Client: The target is a bacterial cytoplasmic protein, possibly just one domain of it: MKKEVATEIVDLMVEFGDRLNQSVAMVQKDCSEDELVVYRRAAGKLMGTMLLDIMNPIFDEHPDLKSDRLE

The starting binder is this nanobody: EVQLVESGGGVVQPGGSLRLSCAASGFTLRRSAVYWYRQAAGIERELIASITRAGSTYYADSVKGRFTISRDNSENTMYLQMNSLRAEDTGLYYCVKYRGFFFILNEDNGVWGQGTLVTVSS

Here is the predicted structure of the unmutated complex.
């Protein structure tokens, strides 16, 4: 994958992760604890798939993209 | 060491304004996701605002239109501008950065400041 494209995809995955964390915060604030448990688990599965299936293959090819993005 | 330090709290009359600061040290705040919480006495912490690394914002309905979150990368500082303050805004205000990609709003993953007190009274 070209580094320019890989960079854009990683930055997209980071923004998706940030937006998913915001949505968990919204559920925590305005919904029941039972709803939060279910939703947080689902959001975590999505983020796991993004990391393992999309981001990690890119980081294996372009290790310099990994650094501060995941810290 | 990684730290966040809130400042800018104080006593203000209803309808007044304050600007809170969240200064980061030990890491670069540039394009970091940051959350603002407040806590009134005897109540659980309330998320009031957040900003993603790309700049997407969220505001709780209780503060929307009155509060504005912003970032100054040259000073490694986040701000919360609070306008049209009400007595119900009284509380201890925290800024928080969560570690890692998968923090999922766990308090144990957060870097919290000590808080800055805002008192709205006549």
């Amino acid at each position: 994958m070209k580094k320019e494209v890989a960079t854009e995809i990683v930055d997209l995955m980071v923004e998706f992760g940030d937006r998913l964390n915001q949505s968990v915060a919204m559920v925590q604030k305005d919904c029941s604890e039972d709803e939060l448990v279910v939703y947080r688990r689902a959001a975590g599965k999505l983020m796991g798939t993004m990391l393992l299936d999309i981001m990690n293959p890119i980081f294996d090819e372009h290790p310099d993209l990994k650094s501060d993005r995941l810290e | 060491e990684v730290q966040l330090v809130e400042s800018g709290g104080g006593v203000v009359q209803p309808g007044g304004s304050l600007r809170l600061s969240c200064a980061a040290s030990g890491f670069t705040l540039r394009r970091s996701a940051v959350y603002w919480y407040r806590q009134a006495a005897g109540i659980e912490r309330e998320l009031i605002a957040s900003i993603t690394r790309a700049g997407s914002t969220y505001y709780a309905d209780s503060v929307k239109g009155r509060f504005t979150i912003s970032r100054d990368n040259s000073e490694n500082t986040m701000y919360l501008q609070m306008n049209s303050l009400r007595a119900e805004d009284t509380g201890l205000y925290y800024c928080v950065k969560y570690r890692g990609f998968f923090f999922i709003l766990n308090e144990d993953n957060g870097v919290w400041g000590q808080g800055t007190l805002v008192t709205v009274s006549s």

How does it sit on the target?

Consultant: It lies mostly against helices. With each chain numbered sequentially, not by an antibody scheme, CDR2 meets a polar patch: T52 and S56 hydrogen-bond to target E15, S50 to target Q22, and R53 forms a salt bridge with target D18. In CDR3, F101 and F102 cover a hydrophobic patch that includes target V14, M47, L51 and M55. All structures and binding effects here are computed rather than measured, however plausible they look.

Client: Binder F101 rests against target V14, M55 and L70. How does the F101L candidate stack up against the starting design?

Consultant: Roughly level in predicted binding, so the start remains the running best. The leucine touches target F59, R69 and L70, suggesting that a smaller hydrophobic side chain can find other partners here.

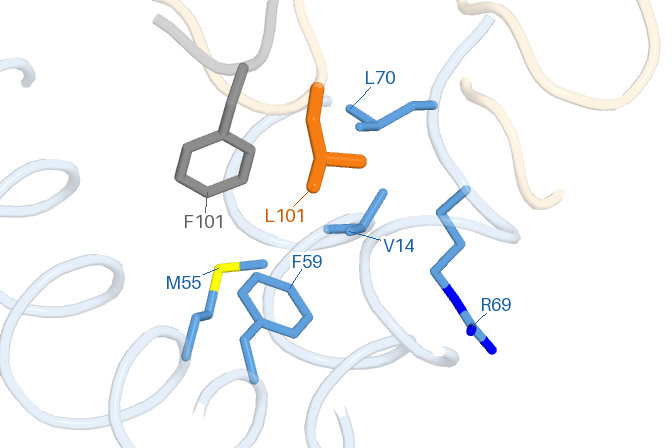
F101L, with the old binder laid onto the new pose, shows the old side chain in gray, the new in orange, and target V14, M55, F59, R69 and L70 in blue. Each close-up shows one of several predicted models, with close polar atoms joined by dashes; the text goes by what most predictions agree on, which may be fewer bonds.

Client: Binder I104 touches target V24 and R40. Does I104L weaken or strengthen binding?

Consultant: It strengthens predicted binding and becomes the running best. L104 makes a backbone hydrogen bond to target N21, and binder R31 gains a bond to the backbone of target D68. Moving the side chain's branch away from the main chain may let the loop settle closer.

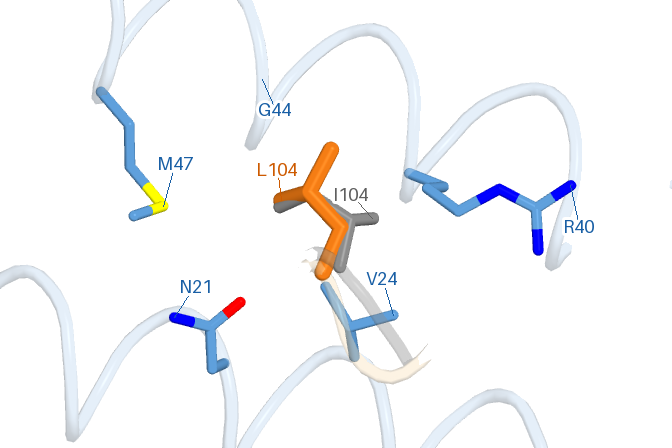
I104L is shown with target N21, V24, R40, G44 and M47.

Client: Binder T52 hydrogen-bonds to target E15 and also touches D18, R19 and Q22. Is T52E deleterious to binding?

Consultant: Yes, severely so in the prediction, and threonine stays. The candidate has no reliable pose. A longer, negative side chain probably fits poorly in this closely surrounded spot, particularly beside acidic target E15 and D18.

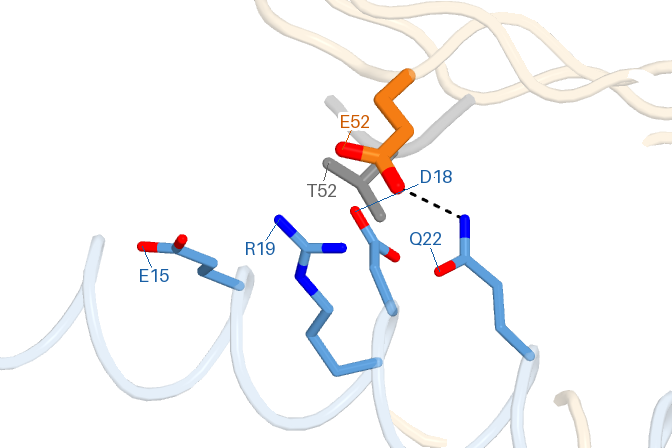
T52E is shown with target E15, D18, R19 and Q22.

Client: In CDR1, Y35 only grazes target D18, N21, Q22 and A25. Where does Y35S stand relative to the running best?

Consultant: Behind it in predicted binding, so it is dropped. Serine makes no stable target contact, and binder L47 and F103 lose their packing against target A25 and N21, respectively. The tyrosine ring may support the surrounding interface despite touching little itself.

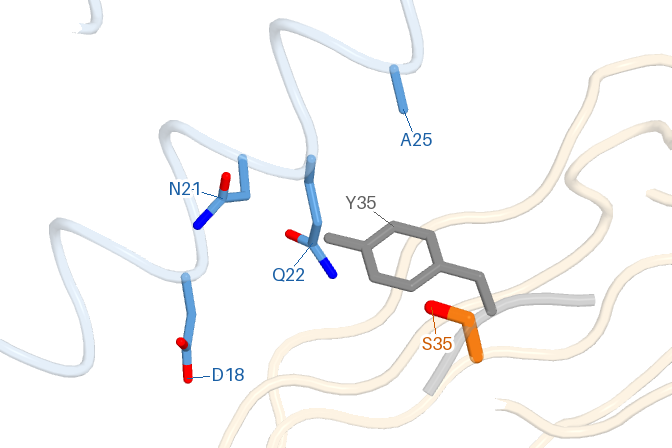
Y35S is shown with target D18, N21, Q22 and A25.

Client: In CDR2, A54 now just brushes target E15. Describe how A54G binds compared with the running best.

Consultant: It is predicted to bind more tightly, and is carried forward with I104L. G54 forms a backbone hydrogen bond to target E15. Glycine allows backbone angles that alanine disfavors, which may help the turn face that residue.

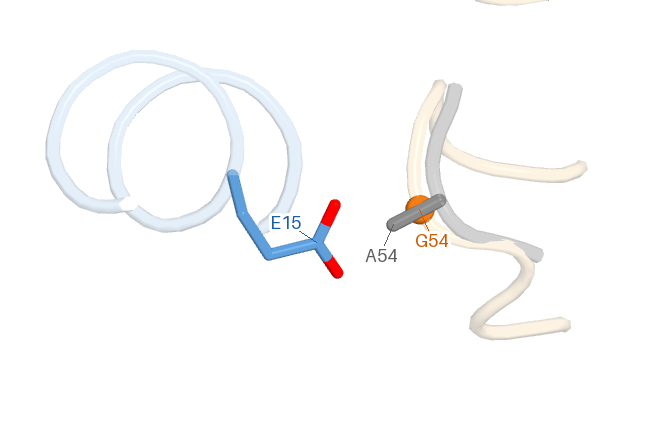
A54G is shown beside target E15.

Client: In CDR3, G100 lightly touches target L70, while L104 now has backbone hydrogen bonds to target N21 and R40 and lies against N21 and A25. How does G100A/L104F stack up?

Consultant: Far behind the running best in the prediction, so neither mutation is kept. A100 makes only faint contacts. F104 leans on target R40 but loses both backbone bonds. Added bulk may unseat the loop, though this pair cannot tell us which mutation matters more.

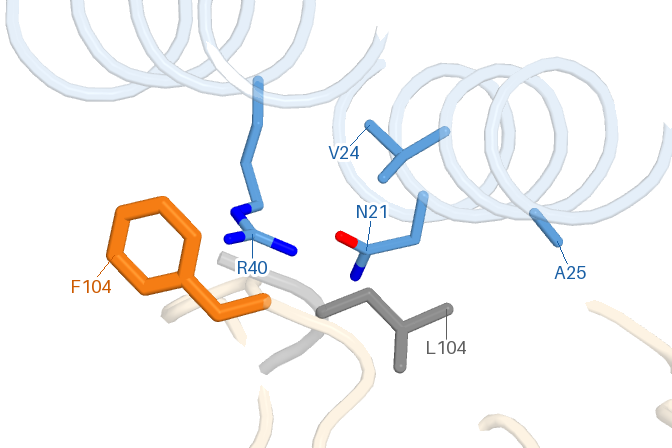
L104F is shown with target N21, V24, A25 and R40.

Client: Binder L104 still has those bonds to target N21 and R40. Does reverting it with L104I weaken or strengthen binding?

Consultant: It greatly weakens predicted binding, so leucine stays. Isoleucine returns to target V24 and R40 without the backbone bonds, and binder Y35 loses a hydrogen bond to the backbone of target Q22. The two side chains are isomers, so shape is the likely cause.

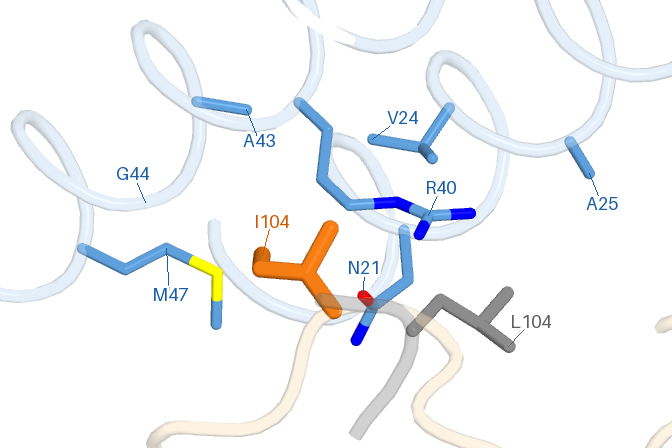
L104I is shown with target residues including N21, V24, A25 and R40.

Client: Binder F101 now contacts target G17, M47, M50, L51 and M55, with a backbone hydrogen bond to N21. Binder F103 also rests on that asparagine. Is F101L/F103Y deleterious?

Consultant: No, it is predicted to be advantageous, and both mutations join the running best. L101 keeps the backbone bond and its contact with target M47. Y103 stays against target N21 and adds a hydrogen bond to D18. Its hydroxyl is a plausible source of the gain, since F101L was neutral earlier, but F103Y is not assessed alone.

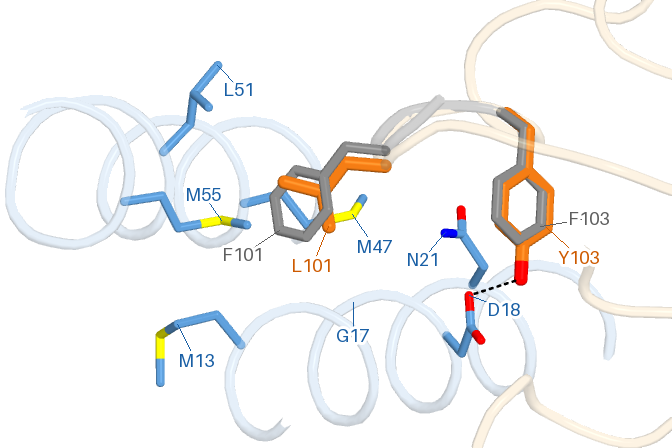
F101L/F103Y is shown with target residues including G17, D18, N21 and M47.

Client: A33 in CDR1 grazes target D18, and Y58 in CDR2 lies against target M26. Where does A33R/Y58F stand?

Consultant: Far behind the running best in predicted binding, and it is discarded. Without a dependable pose, contacts cannot explain the loss. Arginine may be too large for the space, but the missing tyrosine hydroxyl could also matter.

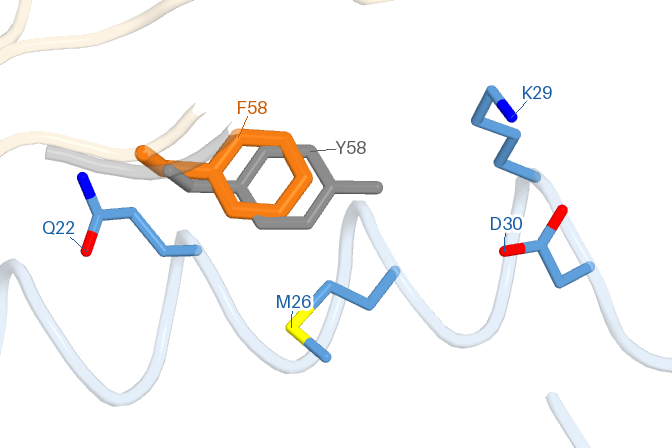
Y58F is shown with target Q22, M26, K29 and D30.

Client: Binder G54 bonds through its backbone to target E15, and binder Y103 engages target D18 and N21. Describe how G54F/Y103L binds.

Consultant: Far more weakly than the running best, as modelled, so both are dropped. F54 touches target D11 and E15 but lacks the backbone bond. L103 still meets target N21 but has no hydroxyl for D18. Nonpolar contact seems a poor substitute for hydrogen bonds on this acidic surface, though either mutation could dominate.

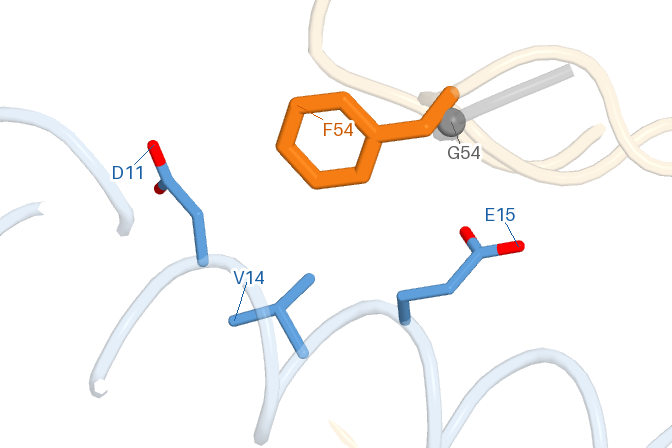
G54F is shown with target D11, V14 and E15.

Client: Binder G100 has only its faint contact with target L70. How does G100Y stack up against the running best?

Consultant: Far behind in the prediction, so glycine stays. Tyrosine still hardly reaches target L70, while binder Y103 loses its bond to target D18 and binder F102 leaves target G48. A large side chain here probably distorts CDR3.

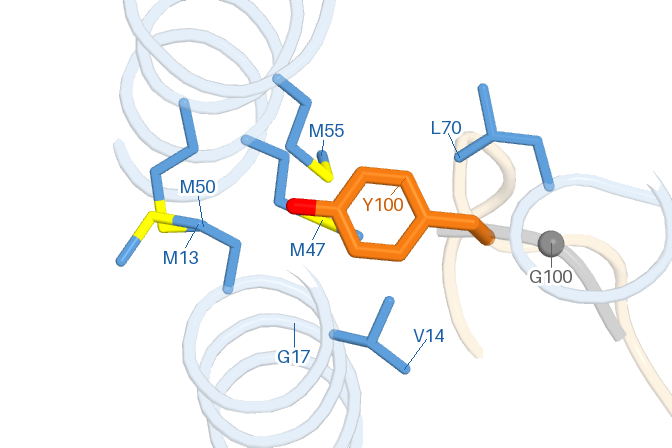
G100Y is shown with target residues including V14, M47, M55 and L70.

Client: Binder Y103 hydrogen-bonds to target D18 and lies against N21. Does Y103D weaken or strengthen binding?

Consultant: It sharply weakens predicted binding and is not kept. Aspartate holds no steady contact with the target. It lacks the ring that covered target N21, and its charge is probably repelled by D18.

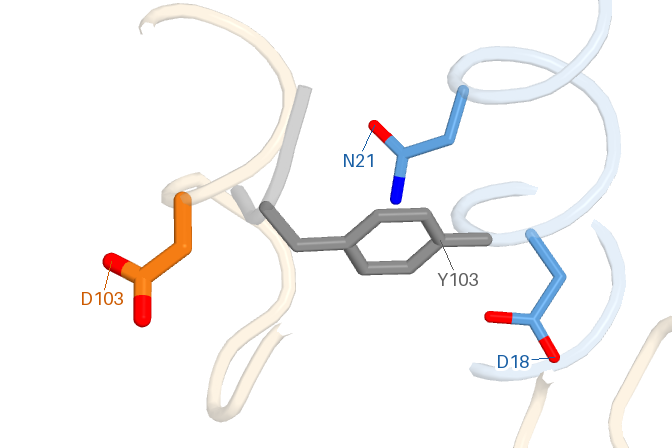
Y103D is shown with target D18 and N21.

Client: Binder R53 touches target V14 and holds D18 by a salt bridge and a backbone hydrogen bond. Binder L101 contacts target N21 and M47. Is R53L/L101F deleterious?

Consultant: Yes, it is predicted to be strongly deleterious, and the running best stands. L53 loses the salt bridge but keeps the other contacts, while F101 spreads over more of the hydrophobic patch. The lost charge pair is the likelier cause, although the mutations are not separated.

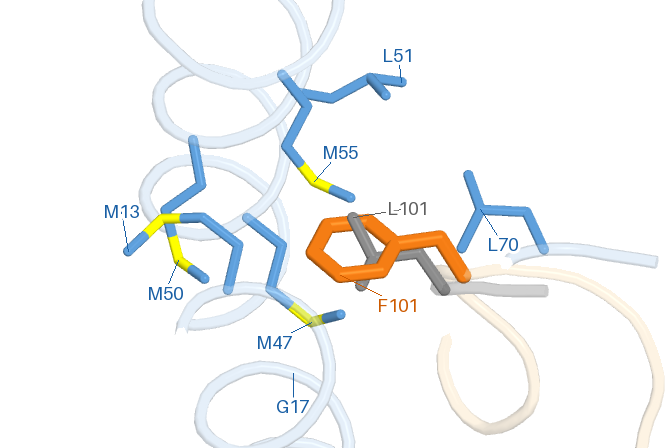
L101F is shown with target residues including M47, M50, L51, M55 and L70.

Client: Returning to binder G100, which skims target L70, where does G100S stand?

Consultant: Behind the running best in predicted binding, so it is set aside. Serine only brushes target L70 and E71. Despite new contacts elsewhere, binder Y103 loses its bond to target D18, and binder L104 its backbone bond to target N21. Even a small side chain seems to disturb a loop shape that glycine permits.

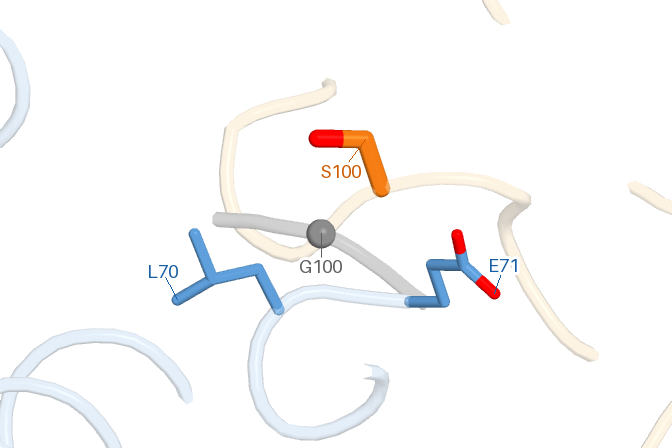
G100S is shown with target L70 and E71.

Client: Binder T52 sits among target E15, D18, R19 and Q22, and binder L101 meets target N21 and M47. Describe how T52R/L101F binds.

Consultant: It is expected to bind far more weakly than the running best and is dropped. F101 again packs broadly, but R52 touches only target D18 and loses the hydrogen bond to E15. Binder S56 also loses its backbone bond to target Q22. Arginine may crowd CDR2, though L101F could contribute.

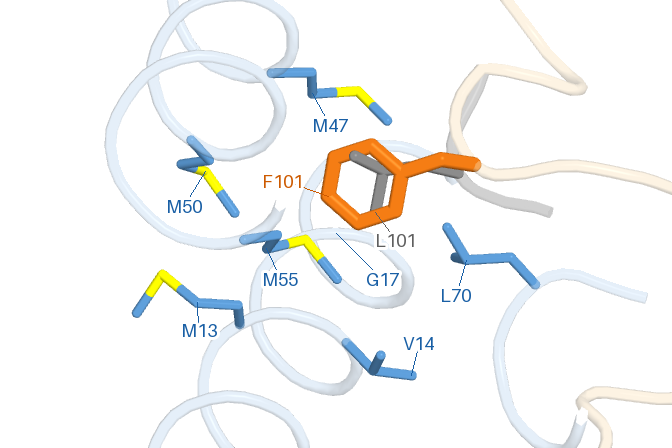
L101F is shown with target residues including V14, G17, M47, M50 and M55.

Client: From those same contacts at binder T52 and L101, how does T52N/L101R stack up?

Consultant: Far behind in the prediction, leaving the running best unchanged. No trustworthy pose emerges. Asparagine may not reproduce threonine's fit, and arginine brings charge to a hydrophobic patch, but neither effect is isolated.

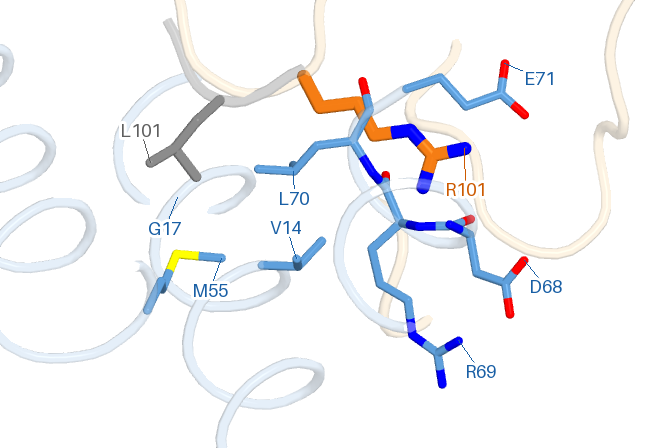
L101R, laid onto the earlier design's pose, is shown with target residues including V14, M55, R69 and L70.

Client: Binder Y103 engages target D18 and N21. Binder L104 has backbone bonds to target N21 and R40 and packs against N21, V24 and A25. Does Y103F/L104F weaken or strengthen binding?

Consultant: It weakens predicted binding, and neither mutation is kept. The pose shifts. F103 gains a backbone bond to target N21 but loses the bond to D18, while F104 rests on target R40 and G44 without its backbone bonds. The missing hydroxyl and the added bulk may both help displace the loop.

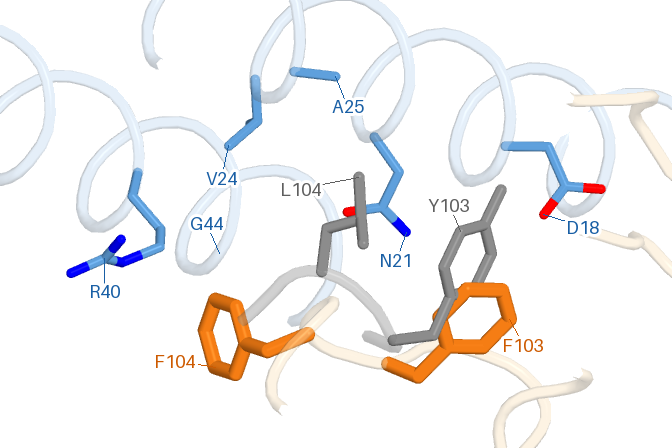
Y103F/L104F is shown with target D18, N21, V24, A25, R40 and G44.

Client: Which design is best overall?

Consultant: A54G/F101L/F103Y/I104L, which has a confidently modelled interface and is predicted to bind far better than the start. Its sequence is: EVQLVESGGGVVQPGGSLRLSCAASGFTLRRSAVYWYRQAAGIERELIASITRGGSTYYADSVKGRFTISRDNSENTMYLQMNSLRAEDTGLYYCVKYRGLFYLLNEDNGVWGQGTLVTVSS

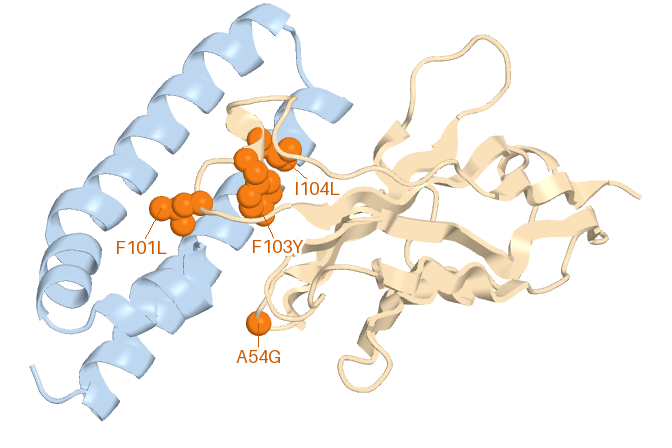
The whole final complex shows the target in pale blue and the binder in pale orange, with side chains that differ from the start as orange spheres.

Client: What does this target want from a binder?

Consultant: The predictions favor hydrogen bonds along the helical face bearing target E15, D18, N21 and Q22, with hydrophobic packing beside it around M47 and L51. In CDR2, that means a compact threonine at 52, glycine at 54 for a backbone bond to target E15, and probably a positive residue at 53 to pair with target D18. In CDR1, tyrosine at 35 appears to brace the interface.

In CDR3, they favor glycine at 100, a hydrophobic residue at 101, tyrosine at 103 to engage target D18 and N21 together, and leucine at 104, whose shape seems to let the backbone bond to the target. Binder F102 and L105 supply further packing, though neither is varied.

The predictions argue against acidic residues at binder positions 52 and 103, side chains at 100, and isoleucine or probably phenylalanine at 104. They also caution against giving up a hydrogen bond or salt bridge for more hydrophobic contact, and against assuming that a residue with little target contact is free to change.